# Side-chain changes in a minibinder against an ABC transporter domain-containing protein

Target, an ABC transporter domain-containing protein: MKKILEVKQLNKKYAMDGNKTYHMLKNINLEIYEGEFISVMGPSGSGKSTLLYNISGMDQMSSGSVKVDSKEITCMKEEVLAKLRLSEMGFIFQQSNLLRNLNLFDNIVLPAYLAKVESRKIINKRALELMKKTGISQIATNNITEASGGELQRVSICRALINKPNIIFADEPTGALNLKATEEVMDILANINRMGTTILLVTHDVKVAAKTERVLFMVDGEIVSEIQMGKYRNDDLKVREEQLLKWLTVLGF

Starting binder: SEWEQVVEDAIKIAFRIARQTNRPKHELKTRANYFLGLAIAMLGDDEEGKKRVYEVREEVFKVIDNH

The two are predicted to dock like this:
């Protein structure tokens, strides 16, 4: 199995008031293989989002190393790293954060137009196919004010996929959605993963984590446990939720 | 570049993130900087515009630091 992400002795410290430092990530080691669907859970302040930011290069680590698709990103200059994030990684945030002067379709193609490696004809065709796969082709020319929160998040998923990234990083991707929209968006992500895309997401929601095959638990900057649940199938969610709840109870959470 | 009018959208998103108070400061800075990086990418070879976005980043970070 190919390692898509390799994290060795990752540490993150940041300055606090009064010249104090806070050790947010403590000697993290993590391997993610191509095609995995992984979630990170933990209490507020455990370092979940900070982990995601440091392994994706959105934030600068204090020490250690990170390889993404065999590329060492640890010492890359910001301009090189920004291009890598644009072409090799997809990002999904809790808020879709679409650009107001672009319609929904134009928001999706933007990262590919900026990457400048394919013709716009090829990019546009792929964007329409993604919108069809995510059930939003009918609103392609709508403005961002003419879509539901769930539809906007589907647009952000299409945007994350447009450059055919090696890995998608998702920070609470359904955290602003109601229960029904959460289920629909997570089923879209699970399907994208079944088609071969590696996904790492951060969530506090057991129902969300239950759709992932591997769940990591973080406490105070450390990965303290993990559970392997296997690929999600549409008829086993209740059993997987029960497994997760038992596992969390053993951990004292 | 053809994206000049949307550069302001990315800057507005960065400031909206900066005004949030329910996340740690370092997370706000990281998230805001992602959209400022998108603004930098949209500007292409416009080095004057990029310099102004870096100045905006300092302003955004000051807003966060003043929480």
């Amino acid at each position: 199995m190919k390692k898509i992400l390799e994290v060795k002795q990752l540490n993150k410290k940041y300055a606090m008031d009064g010249n104090k430092t806070y050790h947010m990530l403590k000697n993290i080691n993590l391997e993610i293989y191509e095609g995995e669907f992984i979630s990170v859970m933990g209490p507020s302040g455990s370092g979940k989002s900070t982990l995601l930011y440091n392994i994706s290069g959105m934030d600068q680590m204090s020490s250690g190393s990170v390889k993404v698709d065999s590329k060492e990103i640890t010492c890359m200059k910001e301009e090189v790293l920004a291009k890598l994030r644009l072409s090799e990684m997809g990002f999904i945030f809790q808020q879709s954060n679409l650009l107001r002067n672009l319609n929904l379709f134009d928001n999706i193609v933007l990262p590919a137009y900026l990457a400048k490696v394919e013709s716009r004809k090829i990019i546009n065709k792929r964007a329409l196919e993604l919108m069809k796969k995510t059930g939003i082709s009918q609103i392609a020319t709508n403005n961002i004010t003419e879509a539901s929160g769930g539809e906007l998040q589907r647009v952000s998923i299409c945007r994350a996929l447009i450059n055919k990234p090696n890995i998608i990083f998702a920070d609470e991707p359904t955290g602003a959605l109601n229960l029904k929209a959460t289920e629909e968006v997570m089923d879209i992500l699970a399907n994208i993963n079944r088609m071969g895309t590696t996904i790492l997401l951060v969530t506090h929601d057991v129902k969300v984590a239950a759709k992932t095959e591997r769940v990591l638990f973080m406490v105070d900057g450390e990965i303290v446990s993990e559970i392997q649940m296997g690929k999600y199938r549409n008829d086993d969610l209740k059993v997987r939720e029960e497994q997760l709840l038992k596992w969390l109870t053993v951990l004292g959470f | 570049s053809e994206w000049e009018q949307v550069v302001e959208d990315a800057i507005k998103i960065a400031f909206r993130i900066a005004r949030q108070t329910n996340r740690p400061k370092h997370e706000l800075k990281t998230r805001a900087n992602y959209f400022l990086g998108l603004a930098i990418a949209m500007l292409g070879d416009d080095e004057e515009g990029k310099k102004r976005v870096y100045e905006v980043r300092e302003e955004v970070f000051k807003v966060i630091d003043n929480h």

All structures and binding effects described here are computed predictions, not experimental measurements.

## 1. M42A

M42A leaves predicted binding essentially unchanged from the starting binder, which serves as the reference until a mutant improves on it. In the binder's second helix, M42 rests against target L110 and L114, whereas alanine only grazes L114. Binder W3 and V6 pick up contacts with these same leucines, which may make up for the missing methionine. The mutation is not kept.

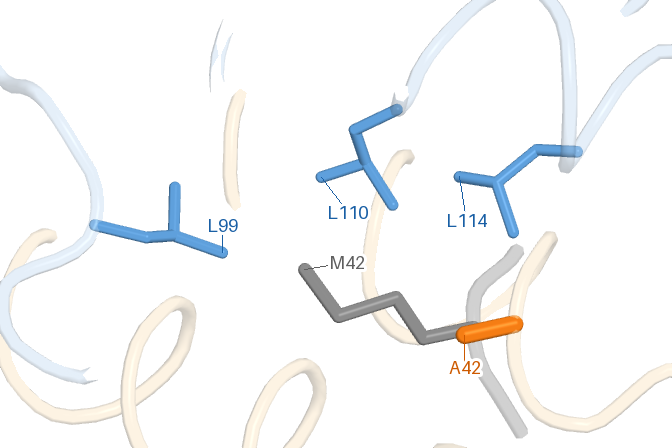
M42A near target L99, L110 and L114, with the old side chain in gray, the new one in orange and target residues in blue. In every panel, a dashed line is a polar contact in that particular model; the discussion ignores those that don't recur across predictions.

## 2. E2D/F35I

E2D/F35I brings a large predicted loss. Near the binder's N-terminus, E2 forms a salt bridge with target R120, which the shorter aspartate does not maintain. In helix 2, F35 lies against target F93 and N97, and isoleucine retains only N97. Either the lost charge pair or the lost aromatic contact could be responsible, and this mutant cannot separate them.

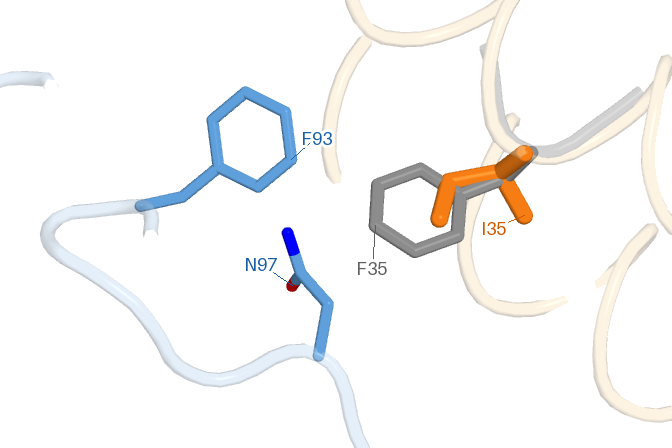
F35I beside target F93 and N97.

## 3. F35K

With F35K, predicted affinity stays about level, and the reference stands. Lysine gives up the ring's packing against target F93 and sits near the like charge of target R159, but it donates a hydrogen bond to the backbone of target N97. That bond may offset the costs. An aromatic ring is apparently not essential here, though other replacements need not fare as well.

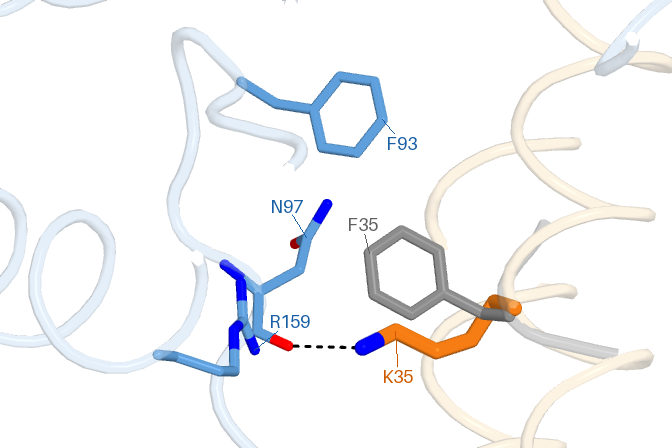
F35K with target F93, N97 and R159.

## 4. D9F

D9F is predicted to weaken binding severely. From helix 1, D9 nestles against the target loop at L99, R100 and N101, hydrogen bonding to the backbone of the latter two and to the N101 side chain. Phenylalanine merely leans on target N101. A carboxylate suits a loop that presents hydrogen-bond donors, and a bulky nonpolar ring probably leaves them without a partner.

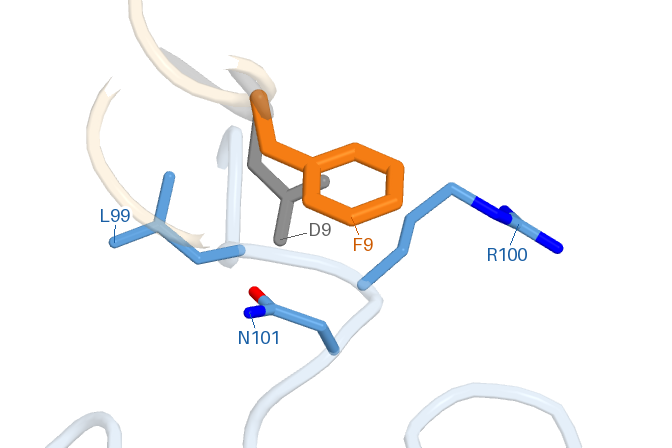
D9F at the target loop containing L99, R100 and N101.

## 5. V6I/D9E

The V6I/D9E mutant is expected to be a much weaker binder. In helix 1, isoleucine at position 6 contacts target L102 just as valine does. Glutamate at position 9 stays against target L99, R100 and N101 but makes none of aspartate's hydrogen bonds. Its extra methylene plausibly displaces the carboxylate, so conserving charge may not be enough, although V6I could share the blame.

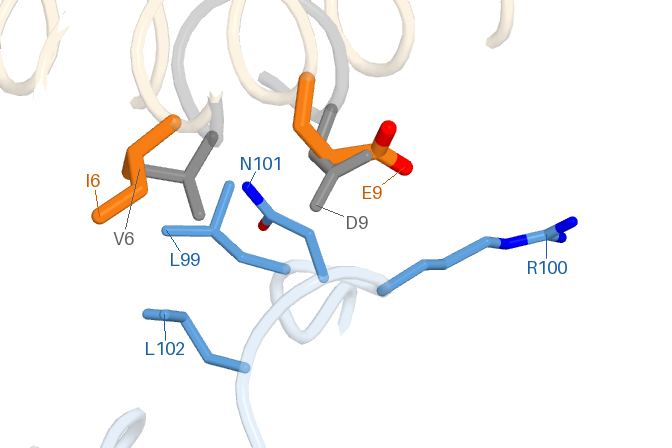
D9E and V6I alongside target L99, R100, N101 and L102.

## 6. E27M/R31Q

Predicted binding is reduced by E27M/R31Q, a pair of mutations in helix 2. Methionine at position 27 contacts target S49 in place of Y53. R31 lies along target Y53 and pairs with target D171, while glutamine hydrogen bonds to Y53 and touches target F93. The salt bridge is a doubtful explanation, since it also disappears in M42A and F35K at no evident cost. Reduced packing around target Y53 may matter more, but neither mutation is isolated.

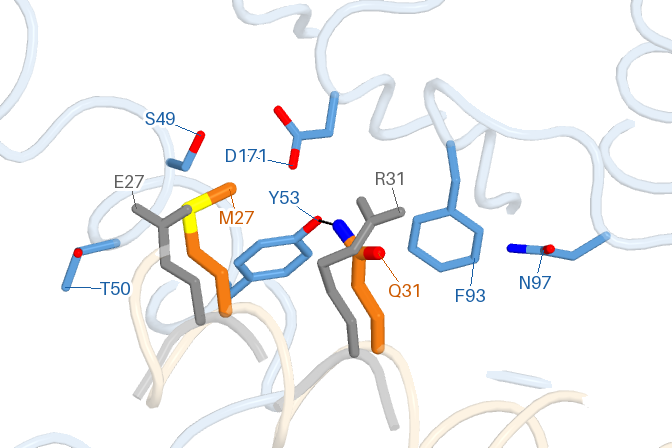
R31Q and E27M among target S49, Y53, F93 and D171.

## 7. K12D

K12D gives a predicted gain and becomes the new reference. The lysine in helix 1 has no stable partner on the target, whereas aspartate forms a salt bridge with target R100. Binder D9, about one helical turn away, now pairs with that arginine too. Reversing the charge probably creates an acidic patch that complements R100, showing how an unengaged position can join the interface.

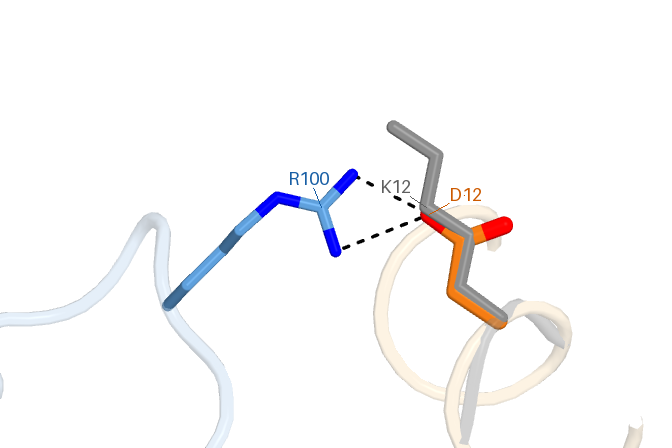
K12D next to target R100.

## 8. R23K

Predicted affinity falls when R23K is added to the K12D reference. R23, in the loop between the binder's first two helices, makes only glancing contact with target S49, Y53, Q94 and D171. Lysine brushes Q94 alone. Arginine's longer reach and broader charged group may help here, but such faint contacts do not fully explain the result.

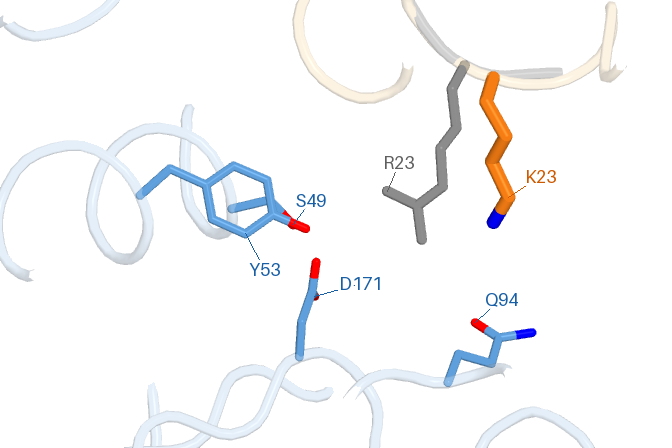
R23K with target S49, Y53, Q94 and D171.

## 9. I13V

I13V results in a predicted loss. Both side chains touch target N97 from helix 1, so the local contact looks much the same. However, binder D9 and D12 both lose their salt bridges to target R100. The smaller valine may let the helix sit differently against the target loop, disturbing its neighbors' interactions.

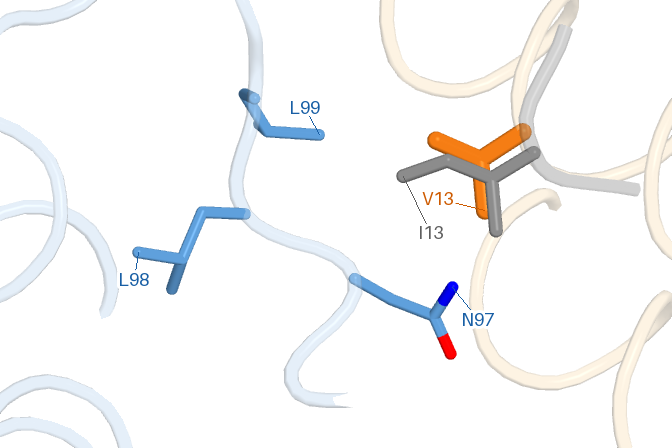
I13V facing target N97, L98 and L99.

## 10. E27Y

Predicted binding is sharply reduced with E27Y. Glutamate rests against target Y53, and tyrosine keeps that contact while adding target S49, so the contacts alone do not account for the drop. The ring may be too bulky for this spot, or the negative charge may be useful. Touching more of the target is no guarantee of a better design.

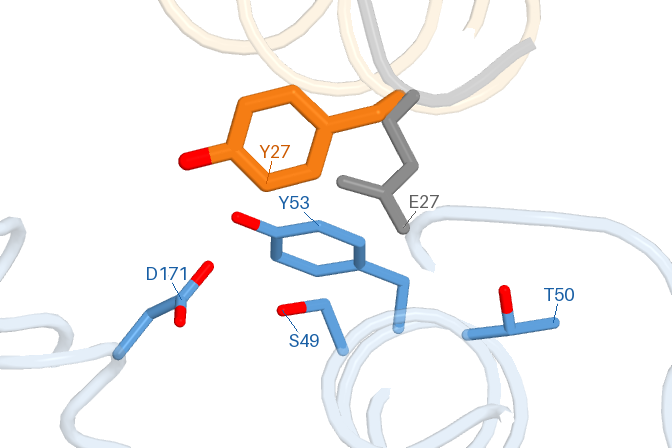
E27Y near target S49, T50, Y53 and D171.

## 11. R31I

R31I is predicted to strengthen binding, and the reference becomes K12D/R31I. Before the change, R31 contacts target Y53 but has no salt bridge to target D171. Isoleucine fits against both Y53 and F93 of the target, while binder E27 loses its packing on Y53. A compact hydrophobic side chain probably suits these aromatic rings better than a long, charged one that is costly to shield from water.

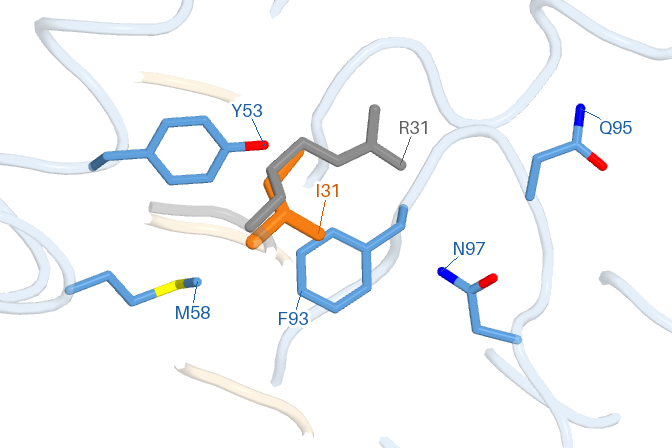
R31I among target Y53, M58, F93, Q95 and N97.

## 12. A41I

A41I makes no appreciable difference to predicted binding and is not carried forward. Alanine in helix 2 scarcely reaches target L114, whereas isoleucine makes full contact with it. The hydrophobic pairing is chemically reasonable, but this part of the interface seems to accept extra bulk without rewarding it.

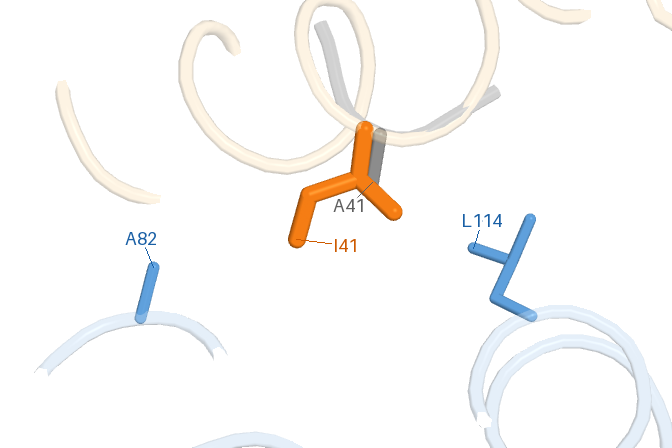
A41I beside target A82 and L114.

## 13. E27Q/A41G

E27Q/A41G is expected to be a weaker binder than the reference. E27 only skims target S49 and T50, and glutamine adds a hydrogen bond to T50. At position 41, glycine remains in marginal contact with target L114, like alanine. These contacts offer no clear cause. Glycine's flexibility may destabilize helix 2, or removing the charge at position 27 may be costly.

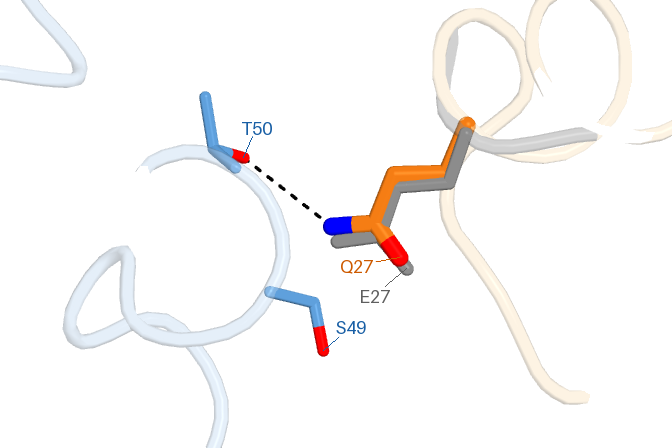
E27Q with target S49 and T50.

## 14. R23M

R23M lowers predicted affinity. In the current reference, binder R23 forms a salt bridge with target D171, whereas methionine finds no lasting contact. Methionine is long and flexible but uncharged, so loss of the ion pair is a likely cause. Together with R23K, this suggests that neither length nor positive charge alone substitutes for arginine's guanidinium group.

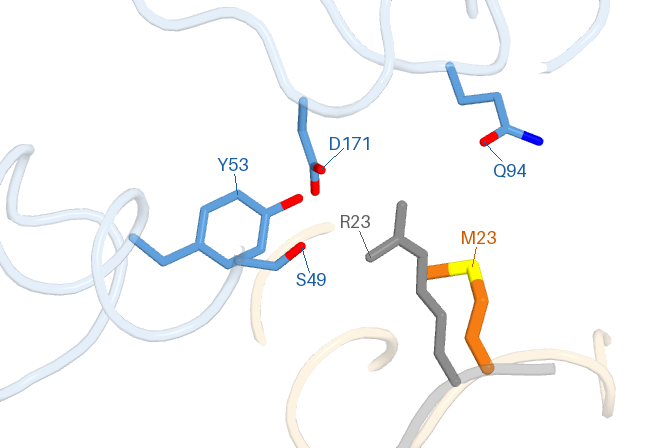
R23M near target S49, Y53, Q94 and D171.

## 15. I31F

A large predicted loss follows from I31F. Isoleucine engages both Y53 and F93 of the target, but phenylalanine keeps only F93, and binder E27 returns to Y53. The larger, rigid ring probably cannot fit the space in the same way. Position 31 appears to depend on shape as well as hydrophobicity.

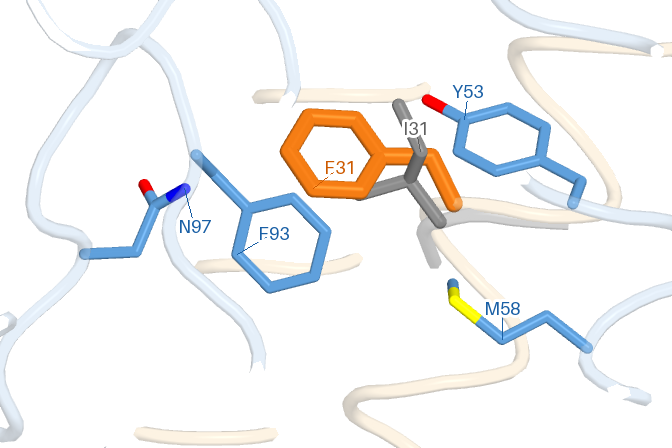
I31F among target Y53, M58, F93 and N97.

## 16. I13L/M42A

Predicted affinity rises with I13L/M42A, and both mutations join the reference. Leucine at position 13 keeps the contact with target N97 and extends to target L99, while alanine at position 42 largely withdraws from target L114. Binder R16 gains a hydrogen bond to the backbone of target L98 and packing against target R100, and binder V6 shifts from target L102 to L110. In exchange, binder W3 leaves target L110 and binder D9 loses its bond to the target R100 backbone.

Because M42A alone is neutral in the starting binder, I13L is the likelier source of the gain, perhaps through a closer fit to the target loop. It is not tested by itself, however.

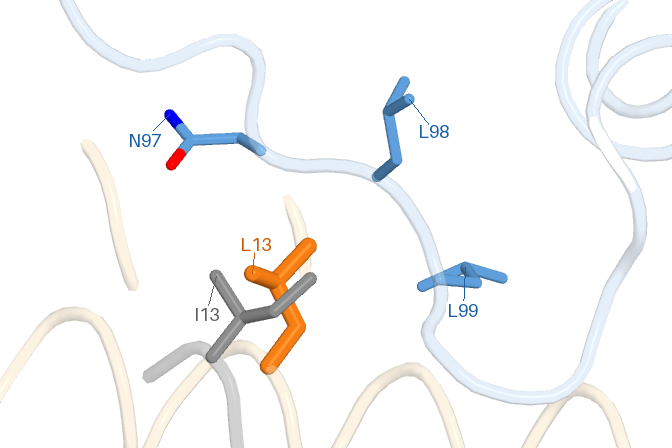
I13L facing target N97, L98 and L99.

## 17. V6G/R23L

V6G/R23L is predicted to weaken binding greatly. Glycine removes the contact between binder V6 and target L110 and may loosen helix 1, where D9 loses its hydrogen bond to the backbone of target N101. Leucine at position 23 forfeits arginine's hydrogen bond to target Y53 and salt bridge to target D171. The result agrees with the other R23 replacements, but each mutation's share is unknown.

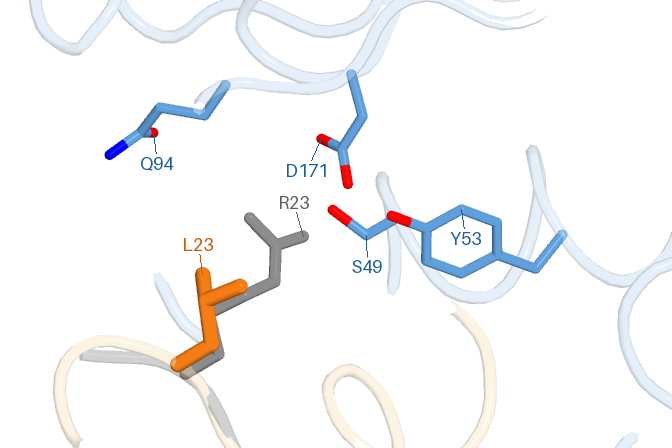
R23L with target S49, Y53, Q94 and D171.

## 18. H26Q

Predicted binding is about the same with H26Q, so the reference keeps histidine. Both residues lie against target Y14 from the early part of helix 2. Glutamine is polar and of similar reach, and it seems to cover this tyrosine adequately without a ring of its own.

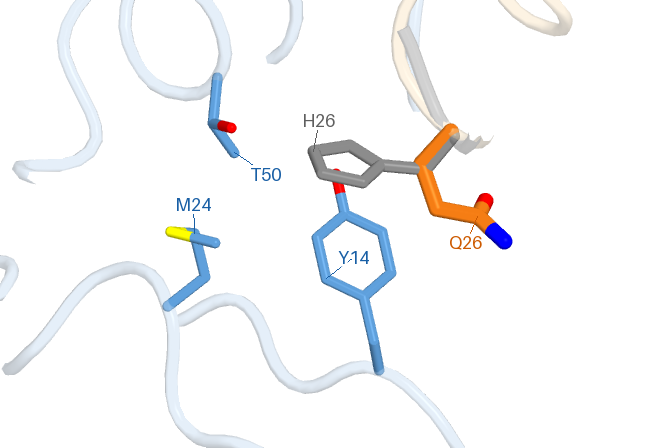
H26Q near target Y14, M24 and T50.

## The best design and what the predictions favor

The best design in the series carries K12D/I13L/R31I/M42A. It is expected to be a much stronger binder than the starting sequence, and its interface is modelled with confidence.

Final binder: SEWEQVVEDAIDLAFRIARQTNRPKHELKTIANYFLGLAIAALGDDEEGKKRVYEVREEVFKVIDNH

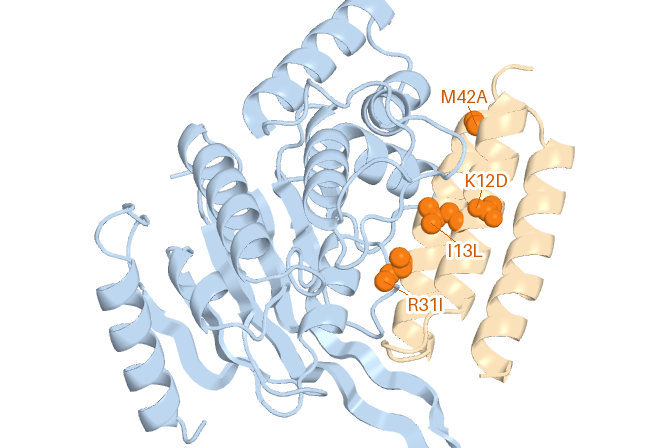
The final complex, with the target in pale blue, the binder in pale orange and the side chains changed by K12D/I13L/R31I/M42A as orange spheres.

Along binder helix 1, the predictions favor a close match to the target loop from N97 to N101. That means aspartate at position 9 for hydrogen bonding, another at position 12 to pair with target R100, and probably leucine at position 13 against target N97 and L99. The best design also retains E2 opposite target R120, and hydrophobic W3 and V6 on the target patch of L110, Y113 and L114, though none of these three is tested alone.

In the binder's loop and helix 2, the predictions favor arginine at position 23, reaching target Y53 and D171, and a compact, branched hydrophobic residue at position 31 against target Y53 and F93. Binder T30 and Y34 pack nearby but are never varied. There is more latitude at binder positions 26, 35, 41 and 42, where H26Q, F35K, A41I and M42A each change little.

The predictions argue most clearly against aromatic rings at binder positions 9, 27 and 31, and also against replacing R23 or shrinking position 13 to valine. Evidence from double mutants adds a more tentative warning against lengthening D9 or placing glycine in the helices.